A phenylalanine on a β-strand marks this binding site on the DUF306 domain-containing protein of Microcella alkaliphila. The binder is a 64-residue miniprotein. All structures and binding outcomes described here come from computation, not experiment.

Target sequence: MTFRTRTSAIARLGLAATAGVLAMGLAGCAASASADSSAPDGTWMLVSASDANGPLPVDAGPVTLVIDDGSVGGEVCNAYGGNFAGTVGRTSAGEMTISEVFSTYMWCEPEELMDLEMRYLGALTSATKAQLIEGALVLAGDDVRLRFERE

Starting binder: DDRKILNLAFYDNGKIEFFRLNLDDIDDDDEIEEAVDYIYRRAKMRGEKSRSRLLSIIRRALRR

In silico complex, binder last:
Amino acid sequence: MTFRTRTSAIARLGLAATAGVLAMGLAGCAASASADSSAPDGTWMLVSASDANGPLPVDAGPVTLVIDDGSVGGEVCNAYGGNFAGTVGRTSAGEMTISEVFSTYMWCEPEELMDLEMRYLGALTSATKAQLIEGALVLAGDDVRLRFERE
Amino acid sequence: DDRKILNLAFYDNGKIEFFRLNLDDIDDDDEIEEAVDYIYRRAKMRGEKSRSRLLSIIRRALRR
Repeated sequence: MTFRTRTSAIARLGLAATAGVLAMGLAGCAASASADSSAPDGTWMLVSASDANGPLPVDAGPVTLVIDDGSVGGEVCNAYGGNFAGTVGRTSAGEMTISEVFSTYMWCEPEELMDLEMRYLGALTSATKAQLIEGALVLAGDDVRLRFERE
Repeated sequence: DDRKILNLAFYDNGKIEFFRLNLDDIDDDDEIEEAVDYIYRRAKMRGEKSRSRLLSIIRRALRR
């Protein structure tokens, strides 16, 4: 996969921008019914995670997740960004999504750290439920689970 | 061996799409905006905060 800018003339050739594609999740509930409106905001450290292939190698390096009023950012080896929409529940999980996640893609050493980064960011976008459990932030989806503690 | 290549990874529902941006082909701010707009359409992104982040990353990479 490659992007060729000016020489490819991709950005210059008459792209009749027909962005008629609605933003999925825009029709989703934007209602934050959480008792604590600031609950997910802050800096979180990943302490455990799993996906369909089993546990992620969280010891390969620190993973941060920064949530700020619907904005997501952080760092593994590469810095990443994204958007958070939905709710984080306390007594039961809230419905949520993290979308538009992107990062620079520099090679990371050791290879295990690169594996962690790719699997973590993939899992992050697969989560559909979020809950605060005894101060930990738990994100979960079909085959993914991520547990964070405040930094 | 050439030069200012910025690799980006976009994640959606556990899937990854890679973009390779040749920074040597970007000469001014208008071309930066065009590149971001192209990436946004290909990756089907909509977020304004994410767009600002992507612009910032590209501008920073161009200054190195």

That phenylalanine, the target's Phe102, lies against the binder's Phe10, Met45, Arg53, Leu54 and Ile57. The binder's first strand pairs with the same target strand through backbone hydrogen bonds at Val101, Ser103 and Tyr105. Each mutant is built on and compared with the working design, the best sequence so far. Mutated positions always belong to the binder.

We begin with glycine 47 to serine and serine 52 to lysine. Gly47, in a loop, hydrogen-bonds through its backbone to the target's Glu100, while Ser52, in the second helix, has no steady contact. Owing to this pair, the modelled complex strengthens, and the mutant becomes the working design. Ser47 keeps the backbone bond and adds a hydrogen bond to the target's Asn83, and the binder's Ser50 now bonds to Glu100. Lys52 finds no partner in this pose. A richer polar network may explain the gain, but neither mutation is tested alone.

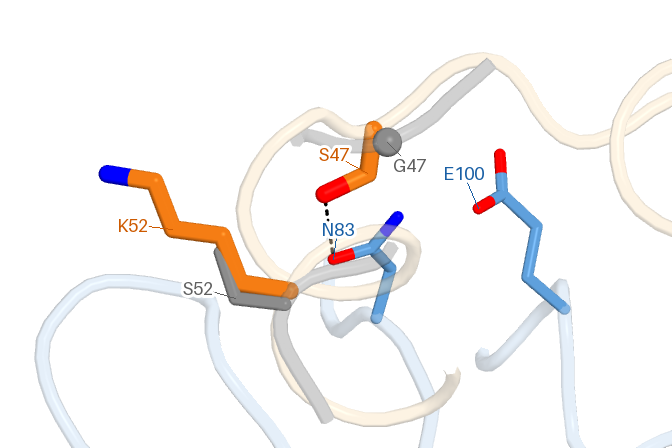
Glycine 47 to serine and serine 52 to lysine, with old side chains gray, new ones orange and the target's Asn83 and Glu100 blue. These views use one predicted model apiece and draw its polar contacts as dashes; only those that persist from model to model count as bonds in the text.

Consider tyrosine 11 to glutamine. Tyr11, on the first strand, pairs with the backbone of the target's Val101 and rests against Val101, Met118 and Leu121. Introducing glutamine is predicted to lower binding sharply, so tyrosine stays. The backbone bond survives but the packing disappears, probably because a flexible amide covers this hydrophobic patch poorly.

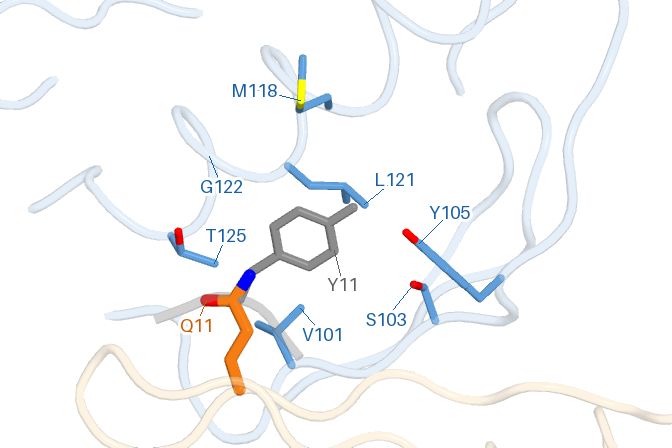
Tyrosine 11 to glutamine, near the target's Val101, Met118 and Leu121.

Methionine 45 to alanine alters a loop residue that touches the target's Glu100 and Phe102. By the model's reckoning, this mutant is a much weaker binder, and it is set aside. Ala45 still meets Glu100, but its methyl group appears too short to reach Phe102.

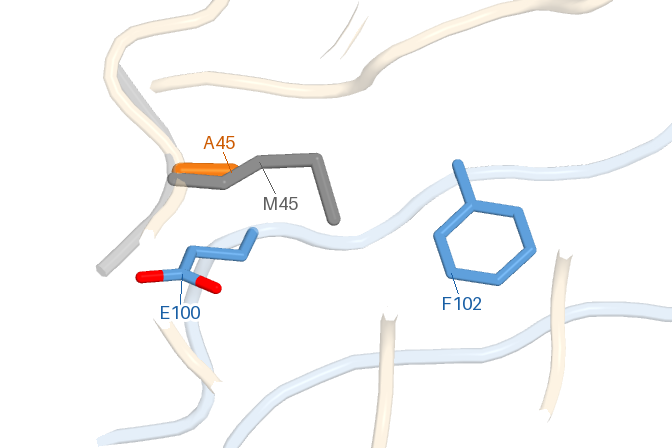
Methionine 45 to alanine, beside the target's Glu100 and Phe102.

Tyrosine 38 to aspartate changes a first-helix residue with no steady target contact. Under this mutation, predicted affinity hardly moves, and the working design stands. Asp38 also has no partner, which may explain why so different a side chain is tolerated.

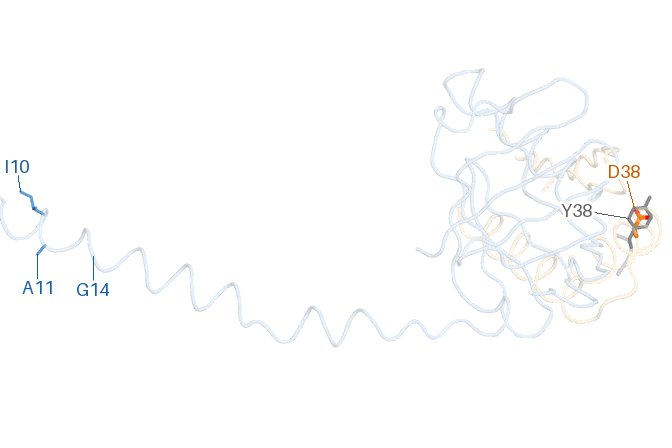
Tyrosine 38 to aspartate, with the target's Ile10, Ala11 and Gly14.

Now combine tyrosine 11 to phenylalanine with arginine 41 to tyrosine. Tyr11 covers the hydrophobic patch, whereas Arg41, in the first helix, does not engage the target. With both mutations, the modelled complex weakens greatly, and neither is kept. Phe11 retains the target's Val101 and Leu121 but loses Met118, and Tyr41 makes no steady contact. The binder's Asn13 and Ser50 also lose hydrogen bonds. This mutant cannot apportion the blame.

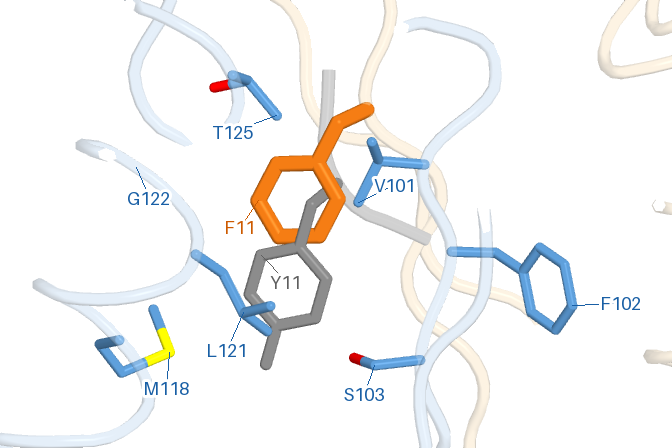
Tyrosine 11 to phenylalanine, near the target's Val101, Met118 and Leu121.

Another mutant joins alanine 9 to valine with tyrosine 11 to phenylalanine. Ala9, two places along the strand from Tyr11, pairs with the backbone of the target's Ser103 and touches Tyr105. Introducing the pair is expected to lower binding, and it is dropped. Both positions keep their contacts, but the binder shifts, and its Asn13 releases the target's Thr125. The local contacts offer no clear explanation.

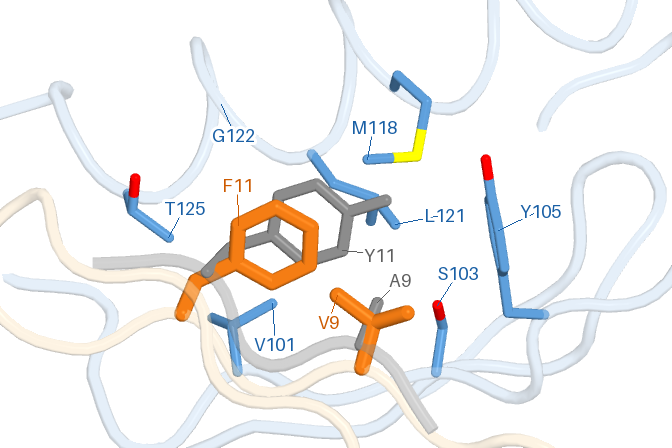
Alanine 9 to valine and tyrosine 11 to phenylalanine, with the target's Val101, Ser103, Tyr105 and Met118.

Asparagine 13 to glutamine lengthens a loop residue whose backbone bonds to the target's Thr125. The model rates this mutant about as good a binder as the working design, which is retained. Gln13 makes the same bond, as is reasonable for a contact that needs no side chain.

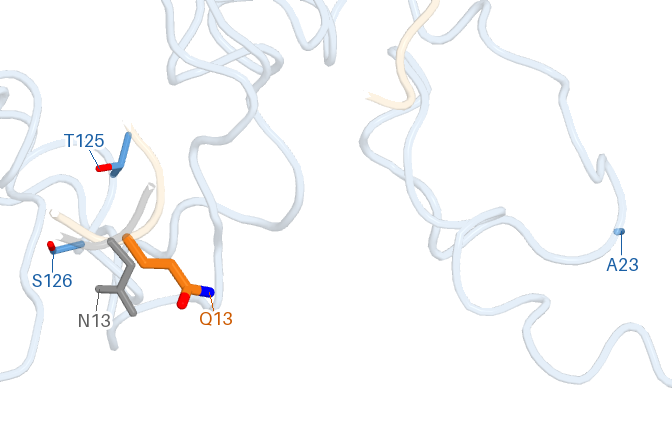
Asparagine 13 to glutamine, near the target's Thr125 and Ser126.

Arginine 64 to glutamine removes a positive charge from the binder's C-terminal residue, which has no steady target contact. Under this mutation, predicted affinity moves upward, and the mutant becomes the working design. Gln64 has no partner either, and the binder's Lys49 even loses a salt bridge to the target's Asp69. The contacts do not account for the gain.

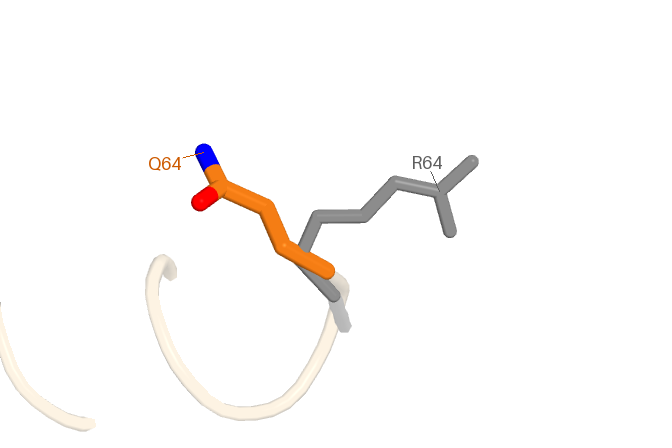
Arginine 64 to glutamine, with no target residue near enough to draw.

Take methionine 45 to phenylalanine. In the current pose, Met45 leans on the target's Phe102. Owing to this mutation, the modelled complex weakens greatly, so methionine remains. Phe45 touches both Glu100 and Phe102, so contact alone is insufficient. Together with the alanine mutant, this suggests a space suited to a long, flexible side chain.

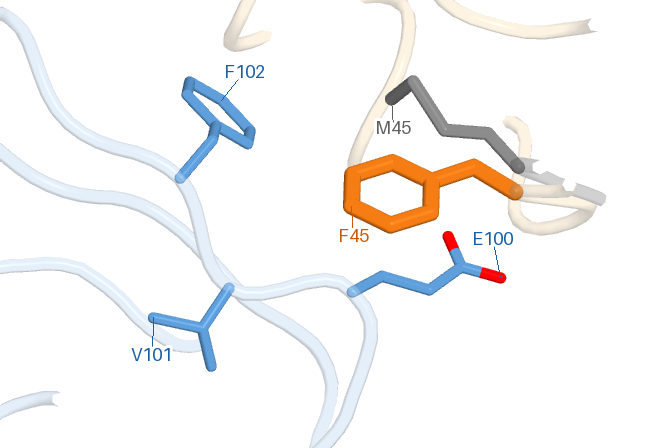
Methionine 45 to phenylalanine, beside the target's Glu100, Val101 and Phe102.

Asparagine 7 to aspartate comes together with serine 50 to threonine. Asn7 pairs with and packs against the target's Tyr105, while Ser50, in the second helix, hydrogen-bonds to Asn83 and Glu100. Introducing both is predicted to lower binding, and they are discarded. Asp7 keeps its contacts, but Thr50 trades both bonds for one to the backbone of Gly82 and a contact with Phe102. The disturbed polar network is a plausible but unproven cause.

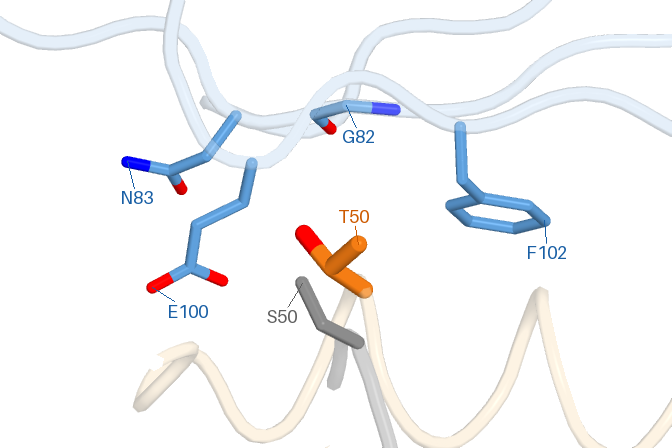
Serine 50 to threonine, among the target's Gly82, Asn83, Glu100 and Phe102.

Tyrosine 11 to phenylalanine, made alone, removes just the hydroxyl from the ring covering the target's Val101, Met118 and Leu121. By the model's reckoning, this is a weaker binder, and tyrosine is retained. Phe11 keeps all these contacts, although the pose shifts. The hydroxyl seems to matter, yet no steady hydrogen bond explains why.

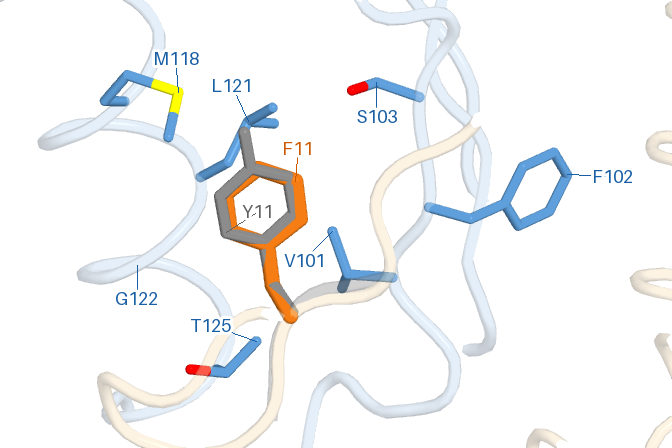
Tyrosine 11 to phenylalanine, with the target's Val101, Met118, Leu121 and Thr125.

Leucine 8 to isoleucine and alanine 9 to lysine change adjacent strand residues, which touch the target's Thr104 and Tyr105 respectively. Under these mutations, predicted affinity moves downward, and neither is adopted. Ile8 meets Phe102 instead of Thr104, Lys9 keeps alanine's contacts, and the binder's Tyr11 loses Met118. The pair may seat the strand less well.

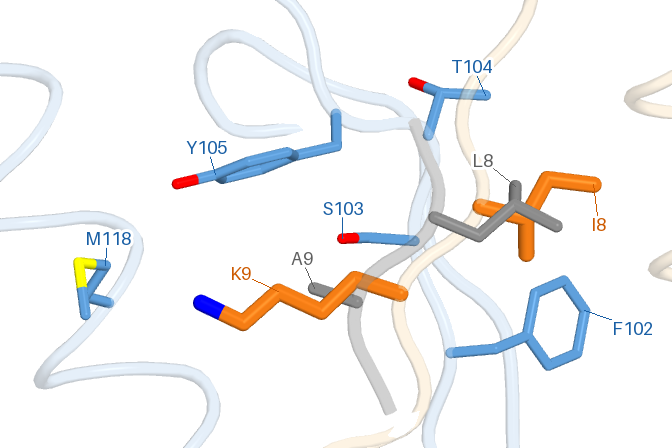
Leucine 8 to isoleucine and alanine 9 to lysine, along the target's Phe102 to Tyr105.

Lysine 49 to glycine removes a second-helix side chain that hydrogen-bonds to the backbone of the target's Asp69. With this mutation, the modelled complex strengthens, giving a new working design. The backbone of Gly49 bonds to the target's Asn83, while the binder's Ser47 gains contacts with Asn83 and Glu100, and Ser50 settles against Gly82. Losing the bulky side chain probably lets this end of the helix approach more closely, outweighing contacts lost elsewhere.

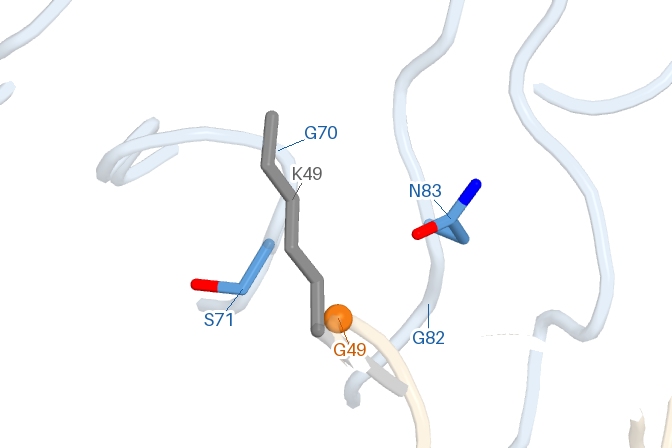
Lysine 49 to glycine, near the target's Gly70, Ser71, Gly82 and Asn83.

Tyrosine 11 to phenylalanine is tried in this background, where Tyr11 still covers the same patch. Introducing it is predicted to lower binding sharply, so tyrosine stays. Phe11 keeps the target's Val101 and touches Phe102, but leaves Met118 and Leu121. The hydroxyl may help position the ring, although the earlier single mutant suffered even with its packing intact.

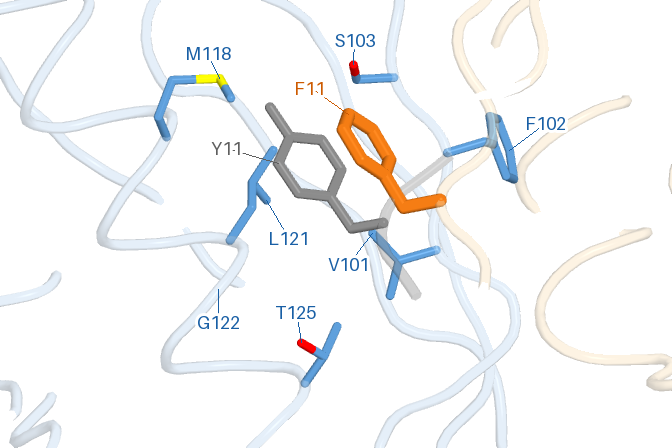
Tyrosine 11 to phenylalanine, with the target's Val101, Phe102, Met118 and Leu121.

Asparagine 7 to aspartate, now alone, changes a residue held only by backbone pairing with the target's Tyr105. The model finds this mutant about as good a binder as the working design, which stands. Asp7 preserves the pairing. This casts suspicion on Thr50 in the earlier double mutant, though the backgrounds differ.

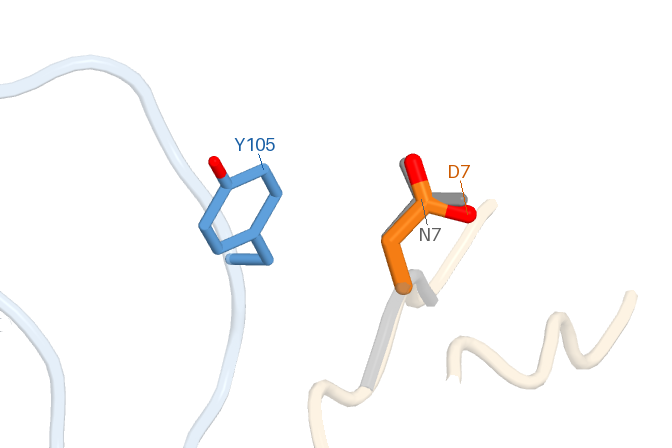
Asparagine 7 to aspartate, beside the target's Tyr105.

Phenylalanine 10 to histidine replaces the strand residue stacked against the target's Phe102. Under this mutation, predicted affinity falls steeply, and phenylalanine is kept. His10 only grazes Glu100, Val101 and Phe102. Its smaller, more polar ring is probably a poor partner for the target's hydrophobic one.

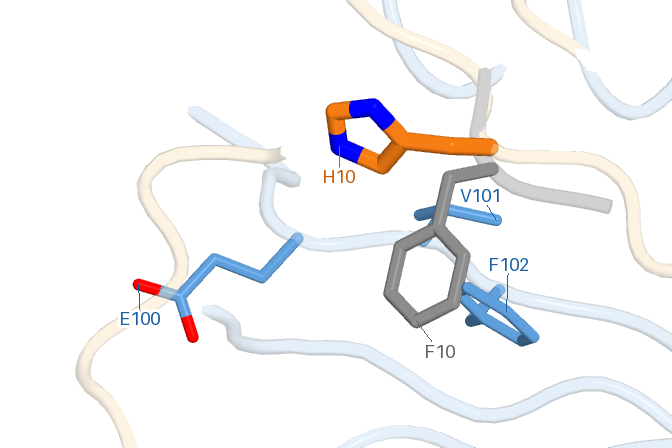
Phenylalanine 10 to histidine, near the target's Glu100, Val101 and Phe102.

The best design overall carries Ser47, Gly49, Lys52 and Gln64. It is predicted to bind far better than the starting sequence, with a confidently modelled interface.

Final binder: DDRKILNLAFYDNGKIEFFRLNLDDIDDDDEIEEAVDYIYRRAKMRSEGSRKRLLSIIRRALRQ

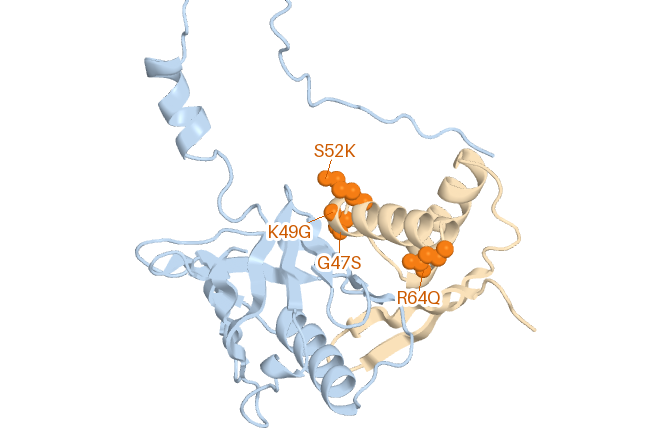
The final complex, with the target pale blue, the binder pale orange and side chains that differ from the start as orange spheres.

For this target, the predictions favor a binder that pairs backbones through positions 7, 9 and 11 and surrounds the target's Phe102 with hydrophobic side chains: Phe10, a flexible Met45, and the untested Leu54 and Ile57. Position 11 needs tyrosine over the target's Val101, Met118 and Leu121. Near the target's Gly82, Asn83 and Glu100, small residues are favored, namely Ser47, Gly49 and Ser50. In the final model, the binder's Lys52 and Arg60 also form salt bridges with the target's Asp68 and Glu75, though their individual value is unknown.

The predictions argue against glutamine or phenylalanine at 11, histidine at 10, and alanine or phenylalanine at 45. Changes at 8, 9 and 50 deserve caution, having lost ground only in double mutants, while positions 7, 13 and 38 tolerate the substitutions tried.